Reading the interface between a minibinder and a glycoside hydrolase

On this glycoside hydrolase family 108 protein, a 71-residue minibinder covers a surface built from several helices and their neighboring loops, where nonpolar side chains mix with charged groups and exposed backbone. All structures and outcomes here come from computation, so every statement about binding is a prediction and not a measurement.

Target sequence: MTVDQIIEGILGKEGGYVDHPSDKGGPTRWGITQTTARAHGYTGEMRSLPRETAKQILLNDYWSGPRFDLVANLSTVLANELCDTGVNMGPTVASKFFQRWLTAMNMRGRLYPDLIPDGAIGPRTITALNGYLSARGKEGEQVLLRALNCSQGAKYLELAEGREANEDFLYGWVKERVL

Starting binder: VKTYEQLTMLEKRIIMGLKLAIQGEPPEYKDWQAEFGITDEIIARLRAYADEHPNAPPSEILEYFRELKAE

Backbone model:
């Protein structure tokens, strides 16, 4: 899925206004909590949150803020996968998966130095990706995409192993997200 | 209990965050805490509830979470 399809999917499925009295984050519109909207400078009523404002908030939080836009300059396929993982598990978790796989596949440091998996995509991570793609090409791009999907699957498996009640969603997640 | 495909994207994000909060380490749920304004006290109560109810499905944990937010 592309970043636009991911964000538009959220907006389409989350379009309703939701104000559960039990939600201390306040009302939600377009999948955006009031807390998040206020953090982005929107001070109006949540019922009135414009769709385009919600789209920009989601792009900021799940695309440009995590710096998946920089990844996209080298590989739109990998950037889109990171965004998808980020929406599901958080951008920090997605970025750590990415950094760990780049480190694991650097041919013992011959292609580029090991990365600290701090969950913050910066110049070292982008330089590593450039070195990876320069050495391994389109095949390497697909290998890394599959590796990222393995990390997501492994996280769901870990959660199901630790608490069997989570198993109901493991099958659906693997079916929908992994390949 | 809903299937995964029957969940909204917001419900999927909340449920994943709850799983990470109950079973994960603090950094794994940091983004979720920030997005939903969740205190460390709520995290501790979610973990205690899950320990007391090992067979509670994600939908029951979600309902408990909503009750905690209503307090």
């Amino acid at each position: 899925m592309t970043v636009d399809q991911i964000i538009e999917g959220i907006l389409g499925k989350e379009g309703g206004y939701v104000d559960h009295p039990s939600d201390k984050g306040g009302p939600t519109r377009w999948g955006i909590t009031q807390t998040t909207a206020r953090a982005h400078g929107y001070t109006g009523e949540m019922r009135s949150l414009p769709r385009e404002t919600a789209k920009q908030i989601l792009l900021n939080d799940y695309w440009s803020g995590p710096r998946f836009d920089l990844v996209a300059n080298l590989s739109t396929v990998l950037a889109n996968e990171l965004c998808d993982t980020g929406v599901n598990m958080g951008p920090t978790v997605a970025s750590k998966f990415f950094q760990r796989w780049l480190t694991a596949m650097n041919m013992r440091g011959r292609l580029y130095p090991d990365l600290i998996p701090d969950g913050a995509i910066g110049p070292r991570t982008i330089t590593a990706l450039n070195g990876y793609l320069s050495a391994r090409g389109k095949e390497g791009e697909q290998v890394l995409l599959r590796a990222l999907n393995c990390s997501q699957g492994a996280k769901y498996l870990e959660l199901a192993e630790g608490r069997e009640a989570n198993e109901d969603f493991l099958y659906g997640w693997v079916k929908e997200r992994v390949l | 209990v809903k299937t995964y495909e029957q969940l909204t994207m917001l419900e999927k994000r909340i449920i994943m965050g709850l799983k990470l909060a109950i079973q994960g380490e603090p950094p794994e749920y940091k983004d979720w805490q920030a997005e939903f304004g969740i205190t460390d006290e709520i995290i501790a109560r979610l973990r205690a509830y899950a320990d007391e109810h090992p067979n509670a499905p994600p939908s029951e944990i979600l309902e408990y979470f909503r009750e905690l937010k209503a307090e």

Each mutant is made from the running best and compared with it, beginning with the starting binder.

What does A70V do in the binder's fourth helix? It ranks far worse. Ala70 only grazes the target's Ser22, and the mutant has no reliable bound structure, so the contacts cannot explain the cost of the larger, branched valine.

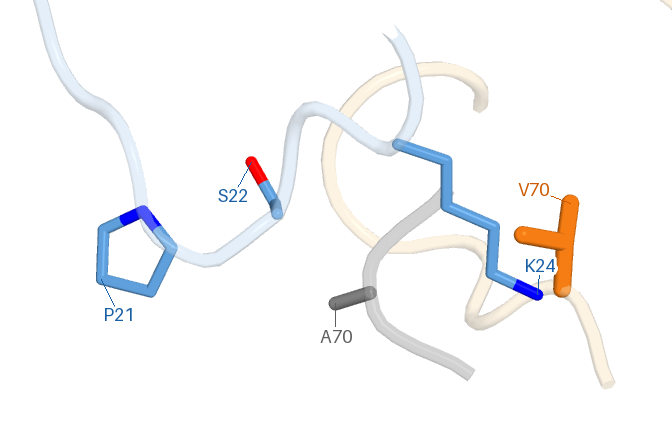
A70V is laid onto the earlier pose near target Pro21, Ser22 and Lys24, with the old side chain gray, the new one orange and target residues blue. Only one of the repeated predictions is pictured each time, with dashes for its possible hydrogen bonds; the discussion ignores those that don't recur across predictions.

How does E67N, in the same helix, fare? It comes out far behind in the prediction. Glu67 has no lasting contact with the target, yet the mutant cannot be placed with confidence. Asparagine suits helices less well than glutamate, so the cost may lie in the binder's own fold.

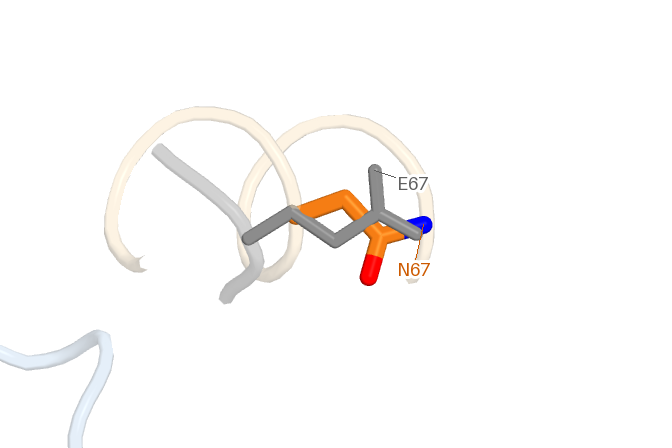
E67N is shown with no target residue close enough to draw.

What about E5Y, in the binder's opening loop? The modelled interaction gets much weaker. Glu5 lightly brushes the target's Gly172 and Lys175, too little contact to explain why tyrosine leaves the binding arrangement uncertain.

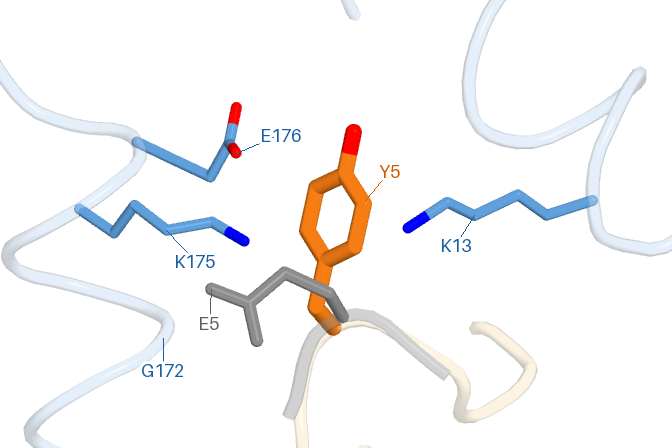
E5Y is shown with target Lys13, Gly172, Lys175 and Glu176.

What happens when that loop takes E5D and L7I together? The mutant ranks far worse, with no dependable pose. Aspartate keeps the charge of Glu5 on a shorter side chain, while isoleucine reshapes a leucine that rests on the target's Phe169. Either change could be responsible.

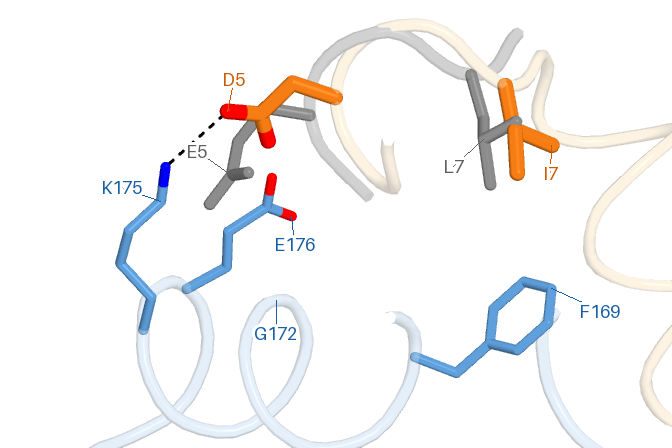
E5D and L7I are shown with target Phe169, Gly172, Lys175 and Glu176.

How does the binder's fourth helix respond to K69G? The change is predicted to weaken binding greatly. Lys69 forms a salt bridge with the target's Asp23. Glycine cannot supply one and may also loosen the helix, which could explain why no clear complex emerges.

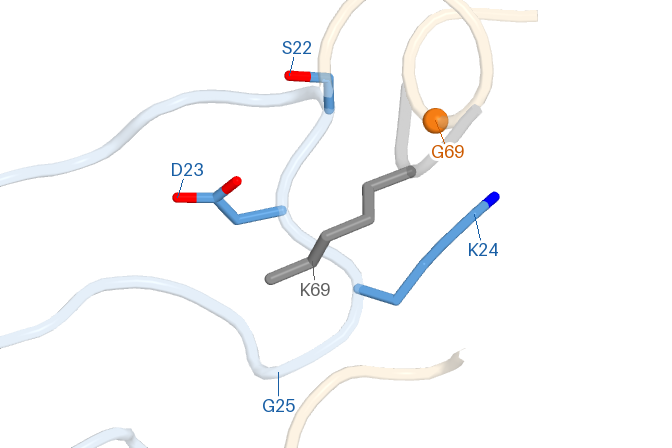
K69G is shown with target Ser22, Asp23, Lys24 and Gly25.

What if K69Q is paired with M9F in the first helix? The pair falls far behind in the prediction. The binder's Met9 lies against target Ile10 and makes a backbone hydrogen bond to target Glu14. The mutant's placement is uncertain, and the effect of a rigid ring cannot be separated from that of the lost charge.

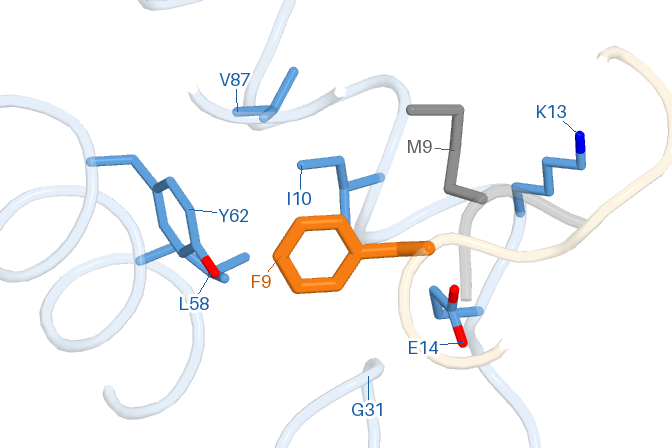
M9F is shown with target residues including Ile10, Glu14, Tyr62 and Val87.

Where do E28M and F36Y, both in the second helix, leave the binder? They are expected to reduce affinity sharply, and no trustworthy pose results. Methionine cannot keep the salt bridge from Glu28 to target Lys155, while tyrosine adds a hydroxyl to a residue that just reaches target Thr33. Neither change is tested alone.

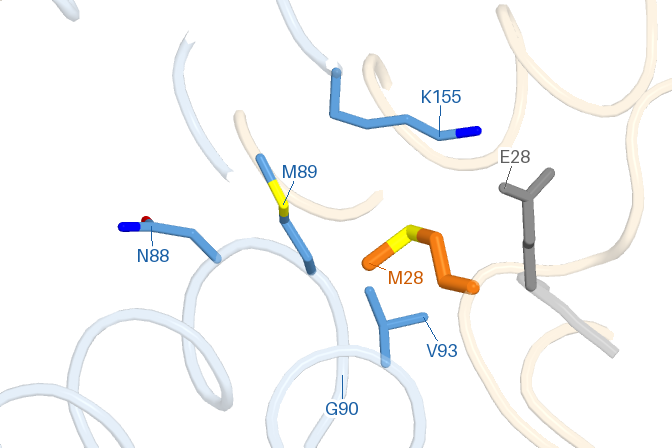
E28M is shown with target residues including Met89, Val93 and Lys155.

What is the effect of N55Y, in the loop before the binder's fourth helix? It ranks worse. Asn55 skims target Ala165, and tyrosine merely skims target Glu164 as well. Hydrogen bonds appear elsewhere, but others vanish, including one from the backbone of binder Ala56 to target Arg163.

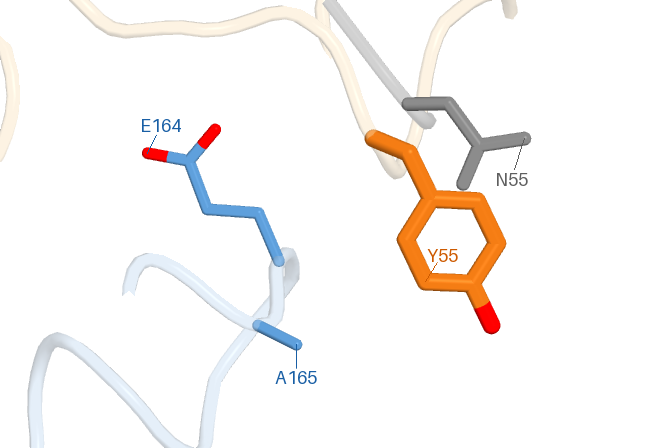
N55Y is shown with target Glu164 and Ala165.

How does L10R play out in the first helix? The modelled interaction becomes far weaker. The binder's Leu10 sits against target Glu14 and hydrogen-bonds to it through the backbone. Arginine might seem a natural partner for glutamate, but no convincing complex forms, perhaps because the long, charged side chain does not fit.

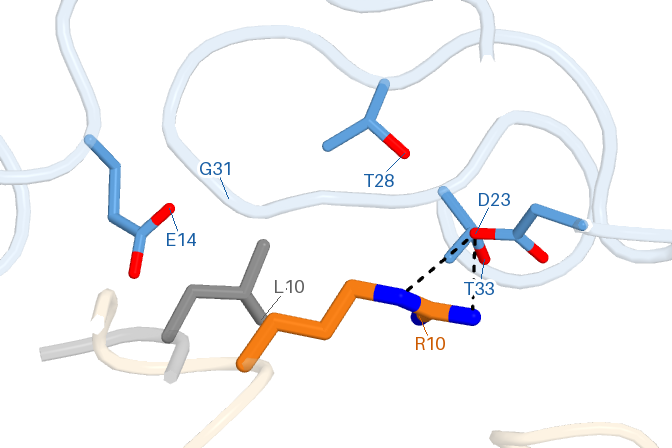
L10R is shown with target Glu14, Asp23, Thr28, Gly31 and Thr33.

And N55F, back in the binder's loop? It comes out behind in the prediction, so the starting design remains the running best. Phenylalanine finds no steady partner where asparagine brushes target Ala165. Despite gains elsewhere, hydrogen bonds from binder Gln23 to target Asn166 and from binder Ala56 to target Arg163 disappear. Both aromatic replacements lose the latter, suggesting that a ring disturbs this loop.

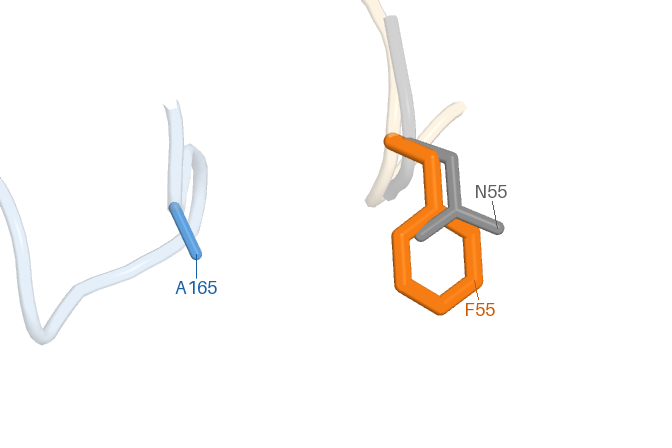
N55F is shown with target Ala165.

What does P27D bring to the second helix? It ranks far better and becomes the running best. The binder's Pro27 hardly reaches target Lys96, whereas aspartate forms a salt bridge with it, and hydrogen bonds rearrange elsewhere. The change both adds a charge and frees the backbone from proline's ring, so the visible bridge need not be the cause.

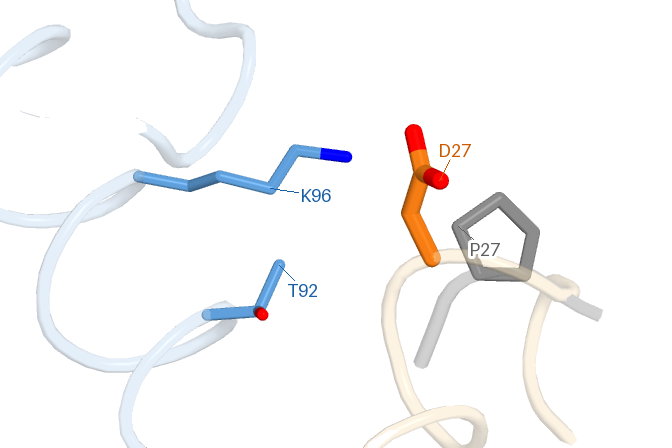
P27D is shown with target Thr92 and Lys96.

What follows from D31G, a turn farther along? It is predicted to weaken binding. The binder's Asp31 nestles against target Gly90 and Pro91 and hydrogen-bonds to both the backbone and side chain of target Thr92. Aspartate is well suited to capping the start of a helix like this one, and glycine keeps none of these contacts.

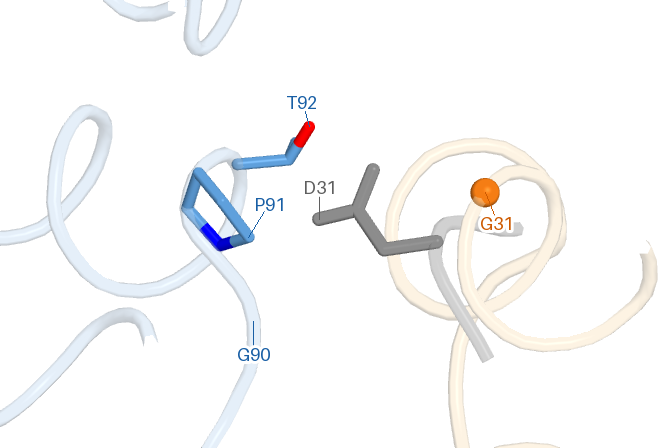
D31G is shown with target Gly90, Pro91 and Thr92.

What does glycine do in D27G? The prediction is essentially unchanged, and Asp27 stays in the binder. Glycine gives up the salt bridge and only grazes target Thr92 and Lys96. This suggests that the earlier gain owes more to removing proline than to pairing charges.

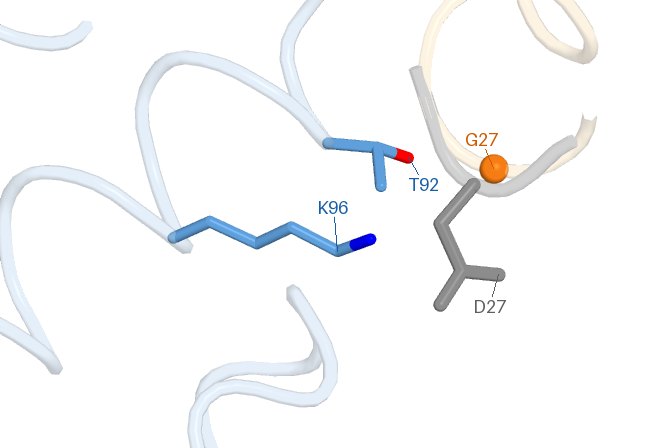
D27G is shown with target Thr92 and Lys96.

How do W32H in the second helix and N55D in the loop fare together? The modelled interaction gets stronger, and both are carried forward. Tryptophan spreads across target Val87 through Gly90 and hydrogen-bonds to the backbone of Met89 there. The smaller histidine still touches target Met89 but bonds to the backbone of target Asn88, and binder Leu20 now meets that methionine too. Asp55, like the asparagine before it, only brushes target Ala165. Neither change can take the credit alone.

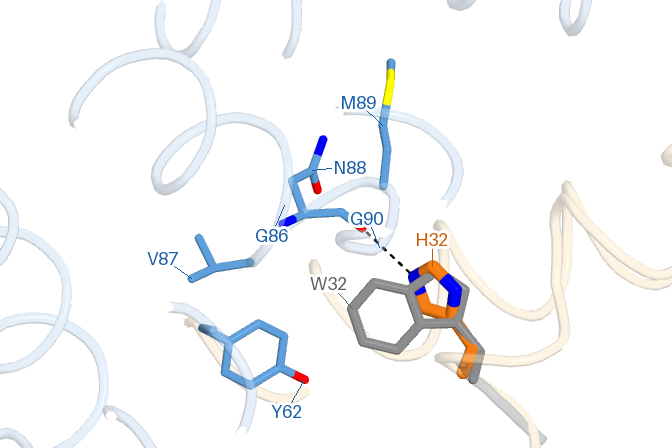
W32H is shown with target residues including Val87, Asn88, Met89 and Gly90.

What comes of I15V in the first helix? It ranks about the same, and isoleucine is kept. Valine settles against target Phe169 and Trp173, which isoleucine touches only lightly in the running best, but the closer packing brings no predicted advantage.

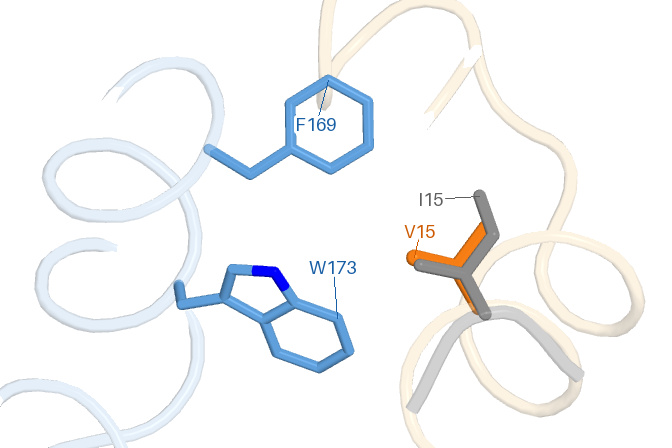
I15V is shown with target Phe169 and Trp173.

What if H32S is combined with the loop change P54S? The mutant comes out about level in the prediction and is not adopted. Ser32 loses histidine's contacts with target Asn88 and Met89, while binder position 54 stays at the fringe near target Ala165. Those histidine contacts therefore look dispensable, although new hydrogen bonds elsewhere may compensate.

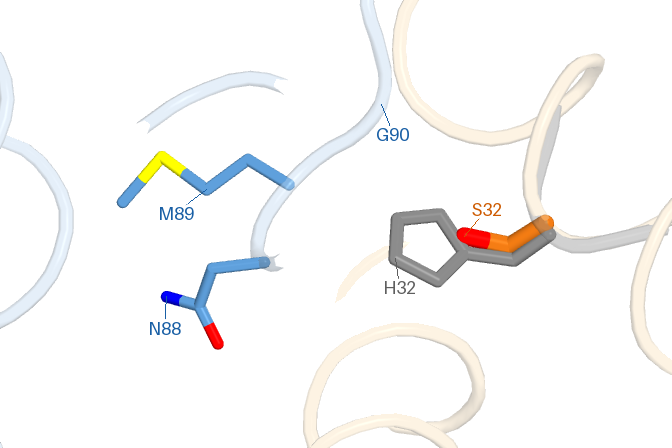
H32S is shown with target Asn88, Met89 and Gly90.

How does the second helix take D31L? The change is expected to reduce affinity substantially. Leucine makes contact with target Asp61, Tyr62 and Pro91, but cannot reproduce aspartate's hydrogen bonds to target Thr92. Taken with the glycine mutant, this suggests that the site needs polar bonding that bulk cannot replace.

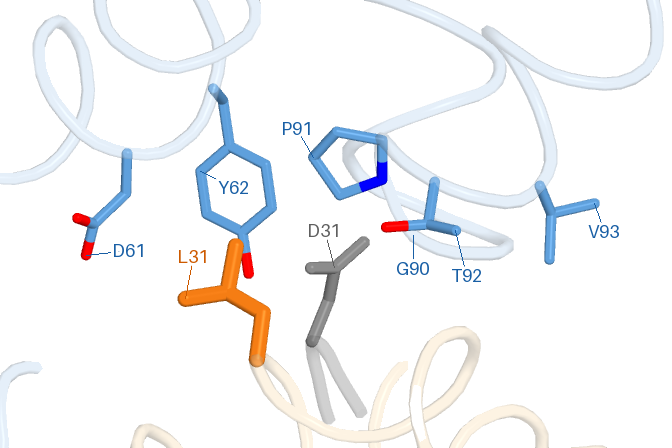
D31L is shown with target residues including Asp61, Tyr62, Pro91 and Thr92.

What does leucine do in K19L, on the first helix? It comes out ahead in the prediction and joins the running best. Lysine lies against target Leu159, Asn166 and Trp173. Leucine keeps the asparagine and tryptophan contacts, and binder Met9 gains contact with target Gly9. Since the lysine has no salt bridge here, a nonpolar side chain may avoid the cost of partly burying a charge.

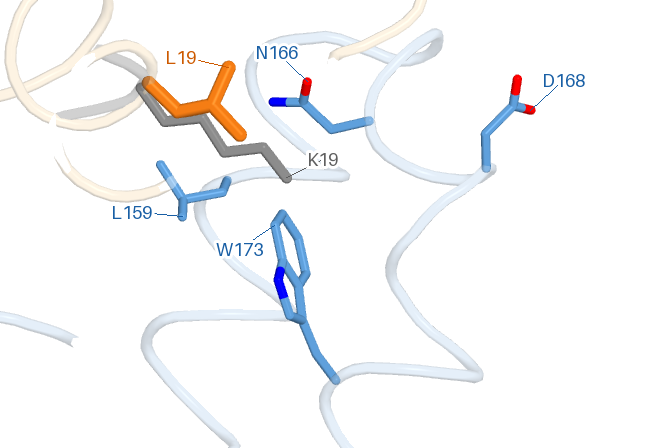
K19L is shown with target Leu159, Asn166, Asp168 and Trp173.

The best design overall carries K19L, P27D, W32H and N55D. It ranks far better than the start, and its interface is predicted with confidence.

Final binder: VKTYEQLTMLEKRIIMGLLLAIQGEPDEYKDHQAEFGITDEIIARLRAYADEHPDAPPSEILEYFRELKAE

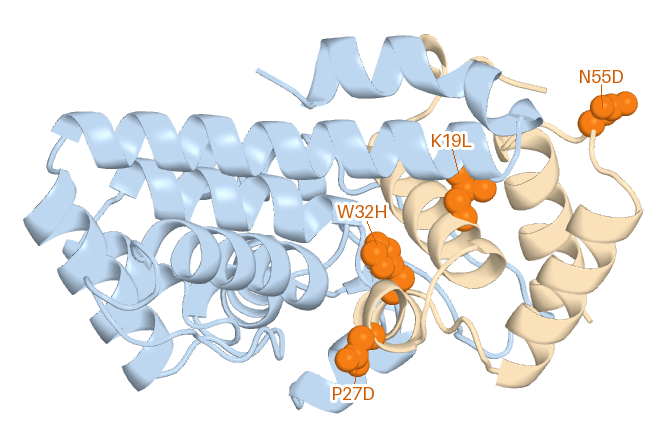
The final complex shows the target in pale blue and the binder in pale orange, with side chains that differ from the start as orange spheres.

Against this target, the predictions favor a nonpolar face on the binder's first helix, where Ile15, Met16, Leu19 and Leu20 together cover target Met89, Tyr156, Leu159, Phe169 and Trp173. The binder's Tyr4, Leu7 and Pro58 also gather around that phenylalanine. Polar links flank this patch, from binder Lys12, Arg13, Gln23 and Glu28 to target Glu176, Tyr62, Asn166 and Lys155 respectively, though none of these binder positions is varied alone.

In the binder's second helix, the predictions favor aspartate at 31, hydrogen-bonded to target Thr92, and either aspartate or glycine over proline at 27. Histidine at 32 with aspartate at 55 is favored as a pair, while position 15 accepts isoleucine or valine. The predictions argue against aromatic rings at 55, arginine at 10, and glycine or leucine at 31. They also favor keeping the binder's Glu5, Glu67, Lys69 and Ala70, where the replacements tried rank far worse even when the original residue scarcely meets the target.